User: The target is the integrase zinc-binding domain-containing protein from Coprinopsis marcescibilis, possibly just one domain of it: MISLENEDSPQGISVPEIIQGQYNKCRFFRTVVHNPHQYKNFDLENDLLYMKLEDGRRVLAIPECKFNGRNIREIIIGEAHSLLAHLGTRKTLDYLTDHVWWKKIGQ

The starting design is an 80-residue minibinder: LKKKLKKAMKRFRKKNSALFFILNFTSDESSKRLIKLLKKGPNSEATKEFIELLELFLEYRKENGTSKTFNEIYKELMNQ

Where does it sit?

Reply: Mainly against target helices bearing Glu79, Leu83, Leu87, Tyr95 and His99, reaching the loop at Ile13 and the strand residues Tyr50 and Leu60. The binder's second helix supplies many of the contacts. All structures and effects here come from comparing computed models, not from measurement.

User: What happens when the binder takes p.Asn16Phe and p.Leu34Ile?

Reply: It is a far better predicted binder and becomes the incumbent, the design that further changes build on. In the binder's loop, Asn16 packs against target Leu83, while Phe16 also covers Glu79. In helix 3, Ile34 adds target Leu84 to the old Tyr95 contact, and binder Leu38 and Phe50 gain leucine partners. Fuller hydrophobic burial probably helps, though neither change is tested alone.

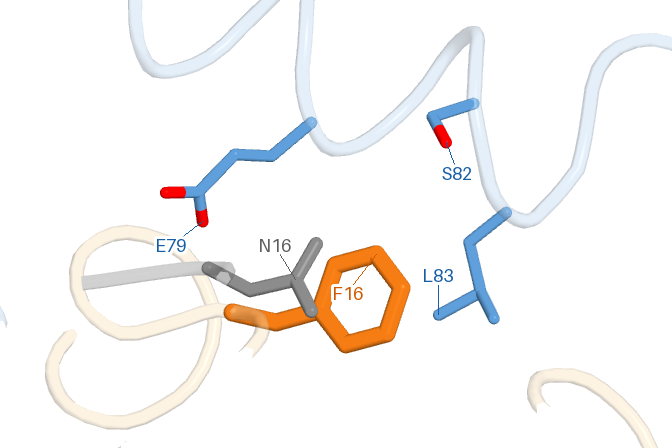
p.Asn16Phe near target Glu79, Ser82 and Leu83, with the old side chain gray, the new orange and the target blue. Each close-up shows one of several predicted models, with close polar atoms joined by dashes; the text goes by what most predictions agree on, which may be fewer bonds.

User: And p.Leu19Asn, p.Phe25Tyr and p.Pro42Thr?

Reply: That trial ranks far lower, with no reliable placement on the target. Binder Leu19 normally nestles against target Glu79, Ala80 and Leu83, Phe25 against Tyr50 and Leu60, and Pro42 against His86. Burying a polar asparagine at 19 is one plausible cost.

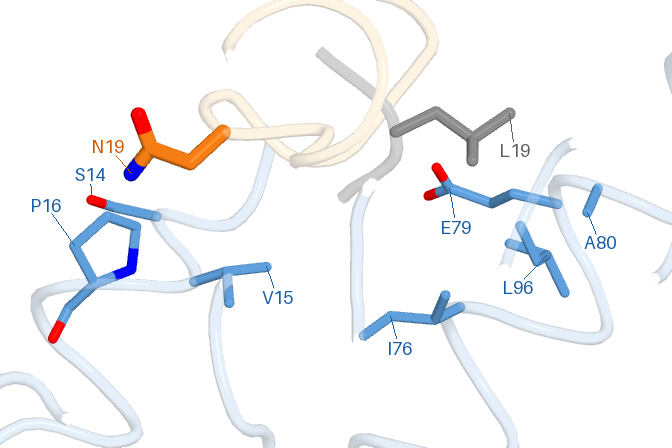
p.Leu19Asn overlaid on the incumbent's pose, near target Ile76, Glu79 and Ala80.

User: What about p.Phe16Lys, p.Phe21Trp and p.Thr26His?

Reply: The result is a poorer predicted binder. Lys16 trades target Leu83 for a hydrogen bond to Ser82. Trp21 keeps the old ring's partners, adding target Val15 and a hydrogen bond to Ile13's backbone, while His26 moves its hydrogen bond from target His99 to Tyr95. These bonds apparently fail to repay lost packing, including binder Phe50's against target Leu84 and Tyr95.

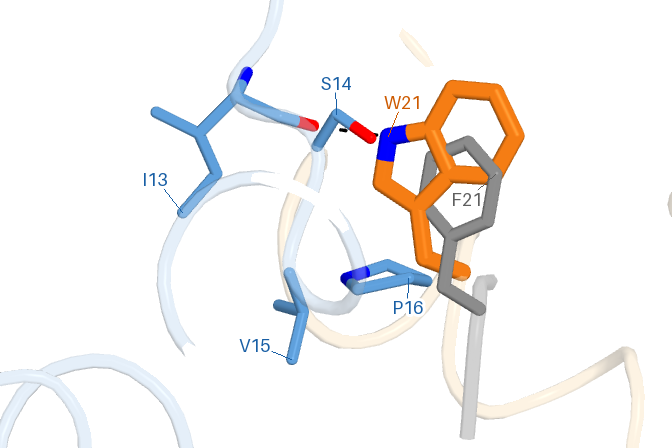
p.Phe21Trp beside target Ile13, Ser14, Val15 and Pro16.

User: How do p.Leu19Pro, p.Leu37Gln and p.Thr47Ser fare?

Reply: They rank far lower, and the model finds no dependable pose. Proline lacks the backbone NH with which binder Leu19 presumably bonds to target Glu79. The trial also replaces Leu37, which rests on target Leu87 and Lys91, and the peripheral Thr47, so the cause is uncertain.

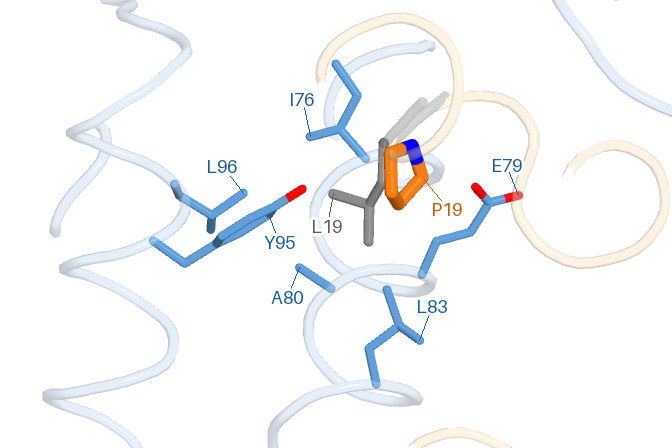
p.Leu19Pro near target Glu79, Ala80 and Leu83.

User: Suppose we make p.Ser17Asp and p.Leu37Phe.

Reply: Predicted binding is much poorer. At the start of helix 2, Asp17 keeps the backbone bond to target Glu79 but loses serine's contacts with Gly12 and Ile13, and its charge may repel that glutamate. Phe37 retains target Leu87 but not Lys91.

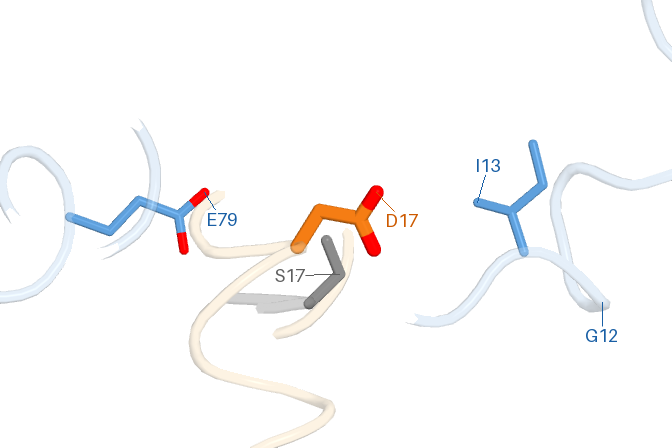
p.Ser17Asp beside target Gly12, Ile13 and Glu79.

User: What of p.Ala18Asn, p.Phe25Trp and p.Thr26Ser?

Reply: This design ranks lower. Asn18 gains a hydrogen bond to target Glu79 but exchanges Ile13 and Ile76 for Val15 and Ile75, and binder Ser17 loses its backbone bond to Glu79, suggesting crowding. Trp25 adds target Pro16, while Ser26 drops the hydrogen bond to His99.

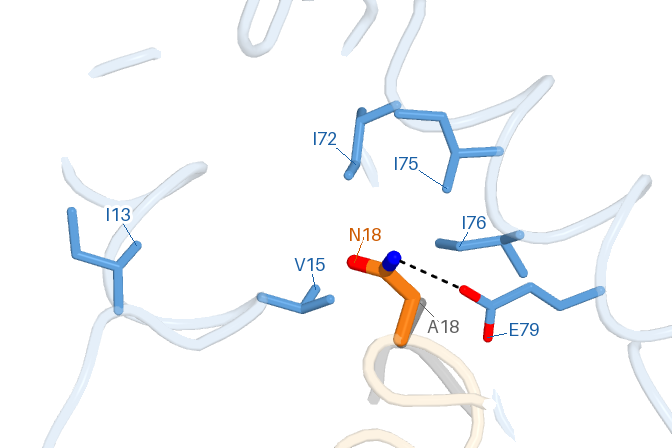
p.Ala18Asn among target Ile13, Val15, Ile75, Ile76 and Glu79.

User: And p.Phe16Tyr, p.Phe25Tyr and p.Phe50Leu?

Reply: Together they make a far poorer predicted binder. Both tyrosines keep their predecessors' partners. Leu50, in helix 4, holds target Leu83 but no longer reaches Leu84 or Tyr95, and binder Leu38 loses Leu84 and Leu87. The smaller side chain at 50 may leave this patch underfilled.

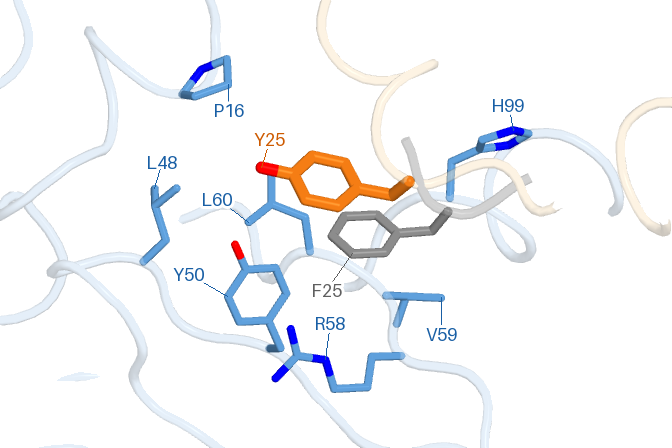
p.Phe25Tyr near target Tyr50, Leu60 and His99.

User: How about p.Phe21Glu, p.Ile34Leu and p.Ala46Leu?

Reply: The ranking falls a long way. Glu21 lies against target Ser14 and Val15, giving up the ring's packing on Ile13 and Pro16, and Leu46 only grazes the target. Restoring Leu34 coincides with losing the helix 3 and 4 contacts gained in the first trial, which hints that isoleucine's branched shape seats them.

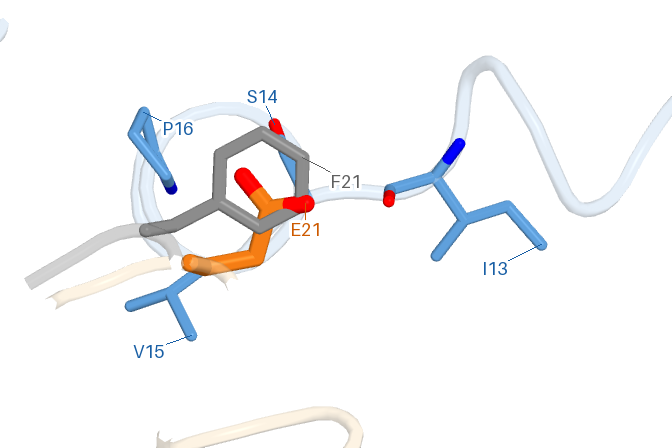
p.Phe21Glu beside target Ile13, Ser14, Val15 and Pro16.

User: What do p.Lys15Arg and p.Leu23Tyr do?

Reply: They yield a much poorer predicted binder. Before and after, binder position 15 just brushes target Glu79, and position 23 skims Tyr95 and His99. Binder Leu38 and Phe50 lose target Leu84, but the contacts don't clearly explain so large a drop.

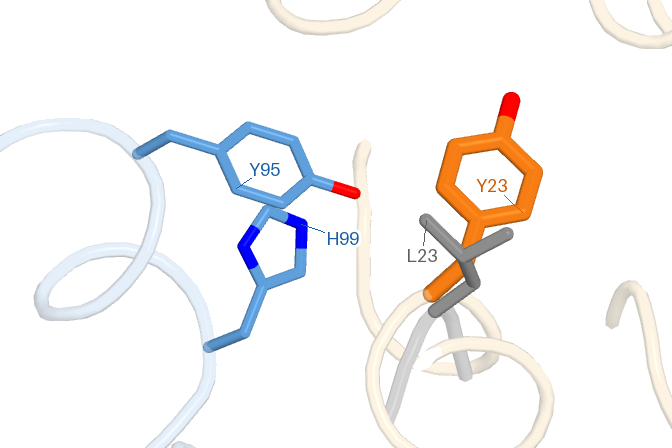
p.Leu23Tyr near target Tyr95 and His99.

User: And p.Leu37Asn with p.Phe50Leu?

Reply: The pair ranks far lower. Short, polar Asn37 falls out of steady contact with target Leu87 and Lys91, and Leu50 again misses Leu84 and Tyr95. Both changes probably thin the cover over the same hydrophobic surface.

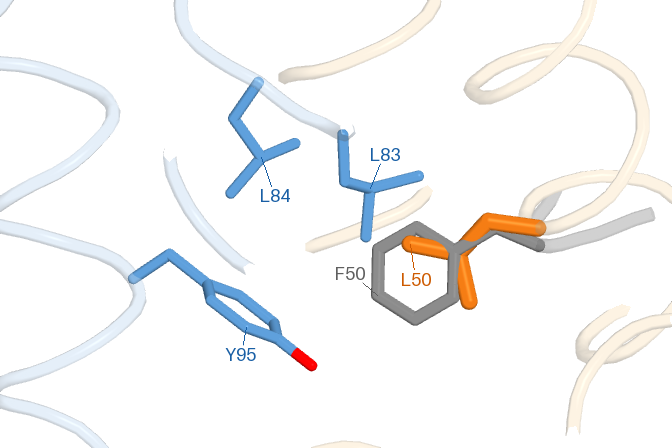
p.Phe50Leu near target Leu83, Leu84 and Tyr95.

User: What comes of p.Phe16Arg, p.Ile22His and p.Leu37Lys?

Reply: A far poorer predicted binder, without a trustworthy pose. Each swaps hydrophobic packing for a polar or charged group: at 16 against target Leu83, at 22 against His99 and Val100, and at 37 beside Lys91, where another lysine could be repelled.

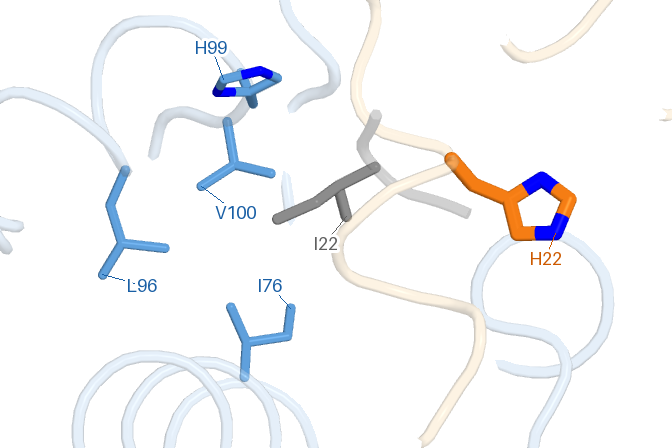
p.Ile22His overlaid on the incumbent's pose, near target Ile76, Leu96, His99 and Val100.

User: What about p.Phe25Tyr, p.Leu37Glu and p.Asn43Asp?

Reply: This trial ranks far higher and becomes the incumbent, carrying all three changes forward. Glu37 preserves leucine's packing on target Leu87 and Lys91 and adds a salt bridge to that lysine. Tyr25 adds target His99 to Tyr50 and Leu60, and binder Ile34 gains Leu87. Position 43 makes no lasting contact either way. The charge pairing is an appealing explanation, since Tyr25 also appears in lower-ranked designs, but no variant isolates it.

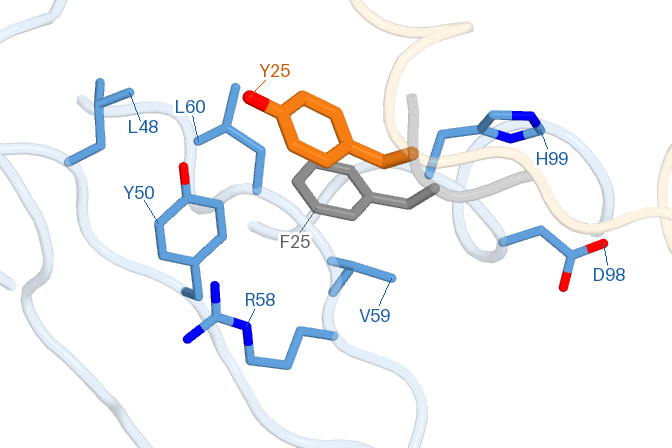
p.Phe25Tyr near target Tyr50, Leu60, Asp98 and His99.

User: How do p.Phe16Glu and p.Ser17Met compare with that?

Reply: They rank far lower, and no convincing pose emerges. Glu16 replaces the ring covering target Glu79 and Leu83 with a potentially repulsive charge. Met17 cannot reproduce a serine hydroxyl's hydrogen bonding and may crowd the target's Ile13 loop.

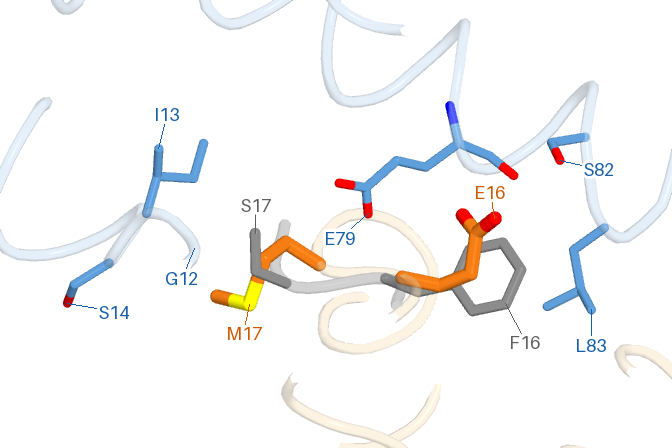
p.Ser17Met and p.Phe16Glu overlaid on the incumbent's pose, near target Ile13, Glu79 and Leu83.

User: And p.Ser17Pro with p.Thr47Ile?

Reply: Predicted binding is far poorer. Pro17 touches target Ile13 and Glu79 but forfeits serine's hydrogen bonds to them, while Ile47, like threonine, hardly engages. The binder shifts, breaking its Ser30 bond to target Asp98 and bringing its Arg33 near the like-charged target Arg57.

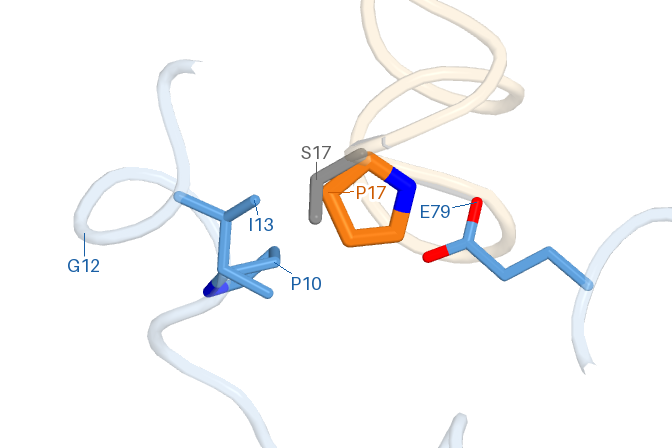
p.Ser17Pro beside target Gly12, Ile13 and Glu79.

User: What if p.Ala18Phe joins p.Ser17Pro and p.Thr47Ile?

Reply: That also ranks far below the incumbent. Phe18 reaches beyond alanine into target Val15, Ile18, Phe67, Ile72 and Ile75, and Ile47 meets His86. Yet the binder is again displaced, lacking the hydrogen bonds from positions 17 and 30. Extra burial seemingly cannot compensate.

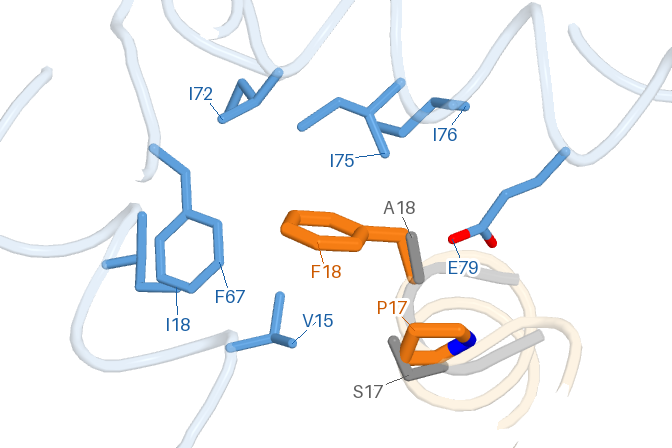
p.Ala18Phe and p.Ser17Pro near target Val15, Phe67, Ile75, Ile76 and Glu79.

User: How about p.Ile22Leu, p.Leu38Phe and p.Asn79Ser?

Reply: The design is a much poorer predicted binder. Leu22 keeps target Val100 but leaves His99 for Val15 and Ile76. Phe38 retains target Leu84 and Leu87, and binder position 79 stays off the interface. The pose moves and binder Ser30 loses target Asp98, suggesting that shape matters even among hydrophobic residues.

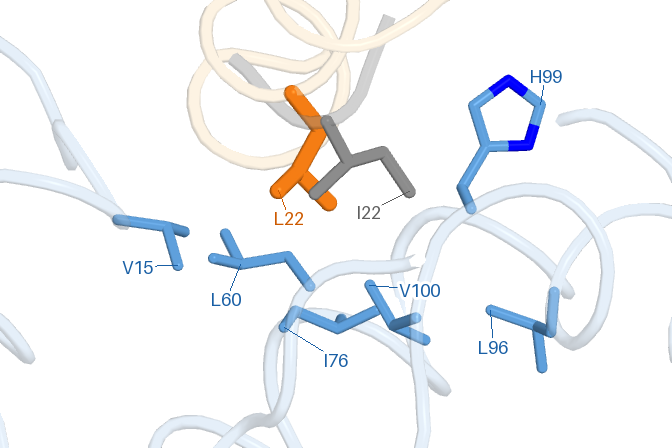
p.Ile22Leu among target Val15, Ile76, His99 and Val100.

User: And p.Leu38Phe with p.Thr47Ile?

Reply: They rank far lower. Phe38 has leucine's partners and Ile47 now presses on target Leu83, but the binder slides, with Ser30 leaving target Asp98 and Ile34 leaving Leu84. The added bulk may wedge it out of position.

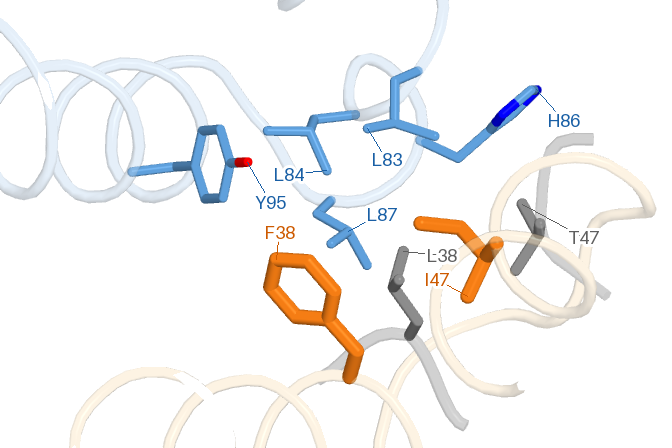
p.Leu38Phe and p.Thr47Ile near target Leu83, Leu84, His86 and Leu87.

User: What about p.Phe21Asn and p.Thr47Ile?

Reply: Here the predicted binder is far poorer. Asn21 touches target Ser14 and Val15 but loses Ile13 and Pro16, probably for want of a broad ring. Ile47 packs against target Leu83 and His86, while binder Ile34 and Leu38 both lose Leu84.

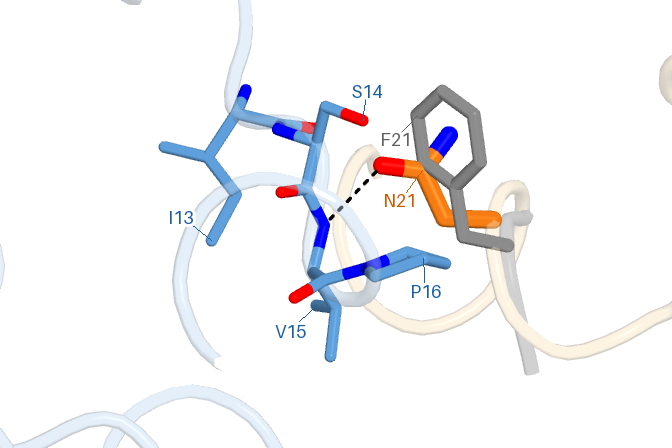
p.Phe21Asn beside target Ile13, Ser14, Val15 and Pro16.

User: Which design is best overall?

Reply: The one carrying p.Asn16Phe, p.Phe25Tyr, p.Leu34Ile, p.Leu37Glu and p.Asn43Asp. It ranks far above the start, with a confidently modelled interface.

Its sequence is: LKKKLKKAMKRFRKKFSALFFILNYTSDESSKRIIKELKKGPDSEATKEFIELLELFLEYRKENGTSKTFNEIYKELMNQ

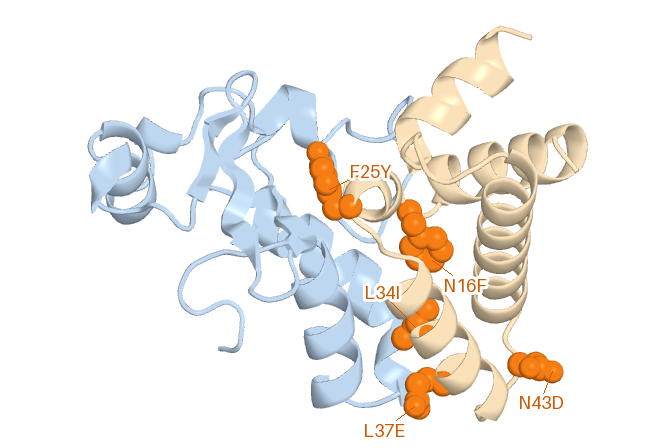
The whole final complex, with the target pale blue, the binder pale orange and side chains differing from the start as orange spheres.

User: So what does this target want from a binder?

Reply: The predictions favor a helix whose first residues, Ser17, Ala18 and Leu19, offer backbone hydrogen bonds to target Glu79, with small side chains at 17 and 18 and a hydrophobic one at 19. They favor covering target Leu83, Leu84, Leu87 and Tyr95 with binder Phe12, Phe16, Ile34, Leu38 and Phe50. Rings suit position 21, by target Pro16, and position 25, by Tyr50 and Leu60, while branched Ile22 fits against His99 and Val100.

Around that core, the preferred polar pairs are binder Glu37 with target Lys91, Thr26 with His99, and Ser30 and Arg33 with Asp98. Since every trial combines changes, individual preferences remain inferences. The models disfavor proline at 17 or 19, charge at 16 or 17, small polar or acidic replacements for Phe21, a smaller residue at 50, and extra bulk at 38 or 47.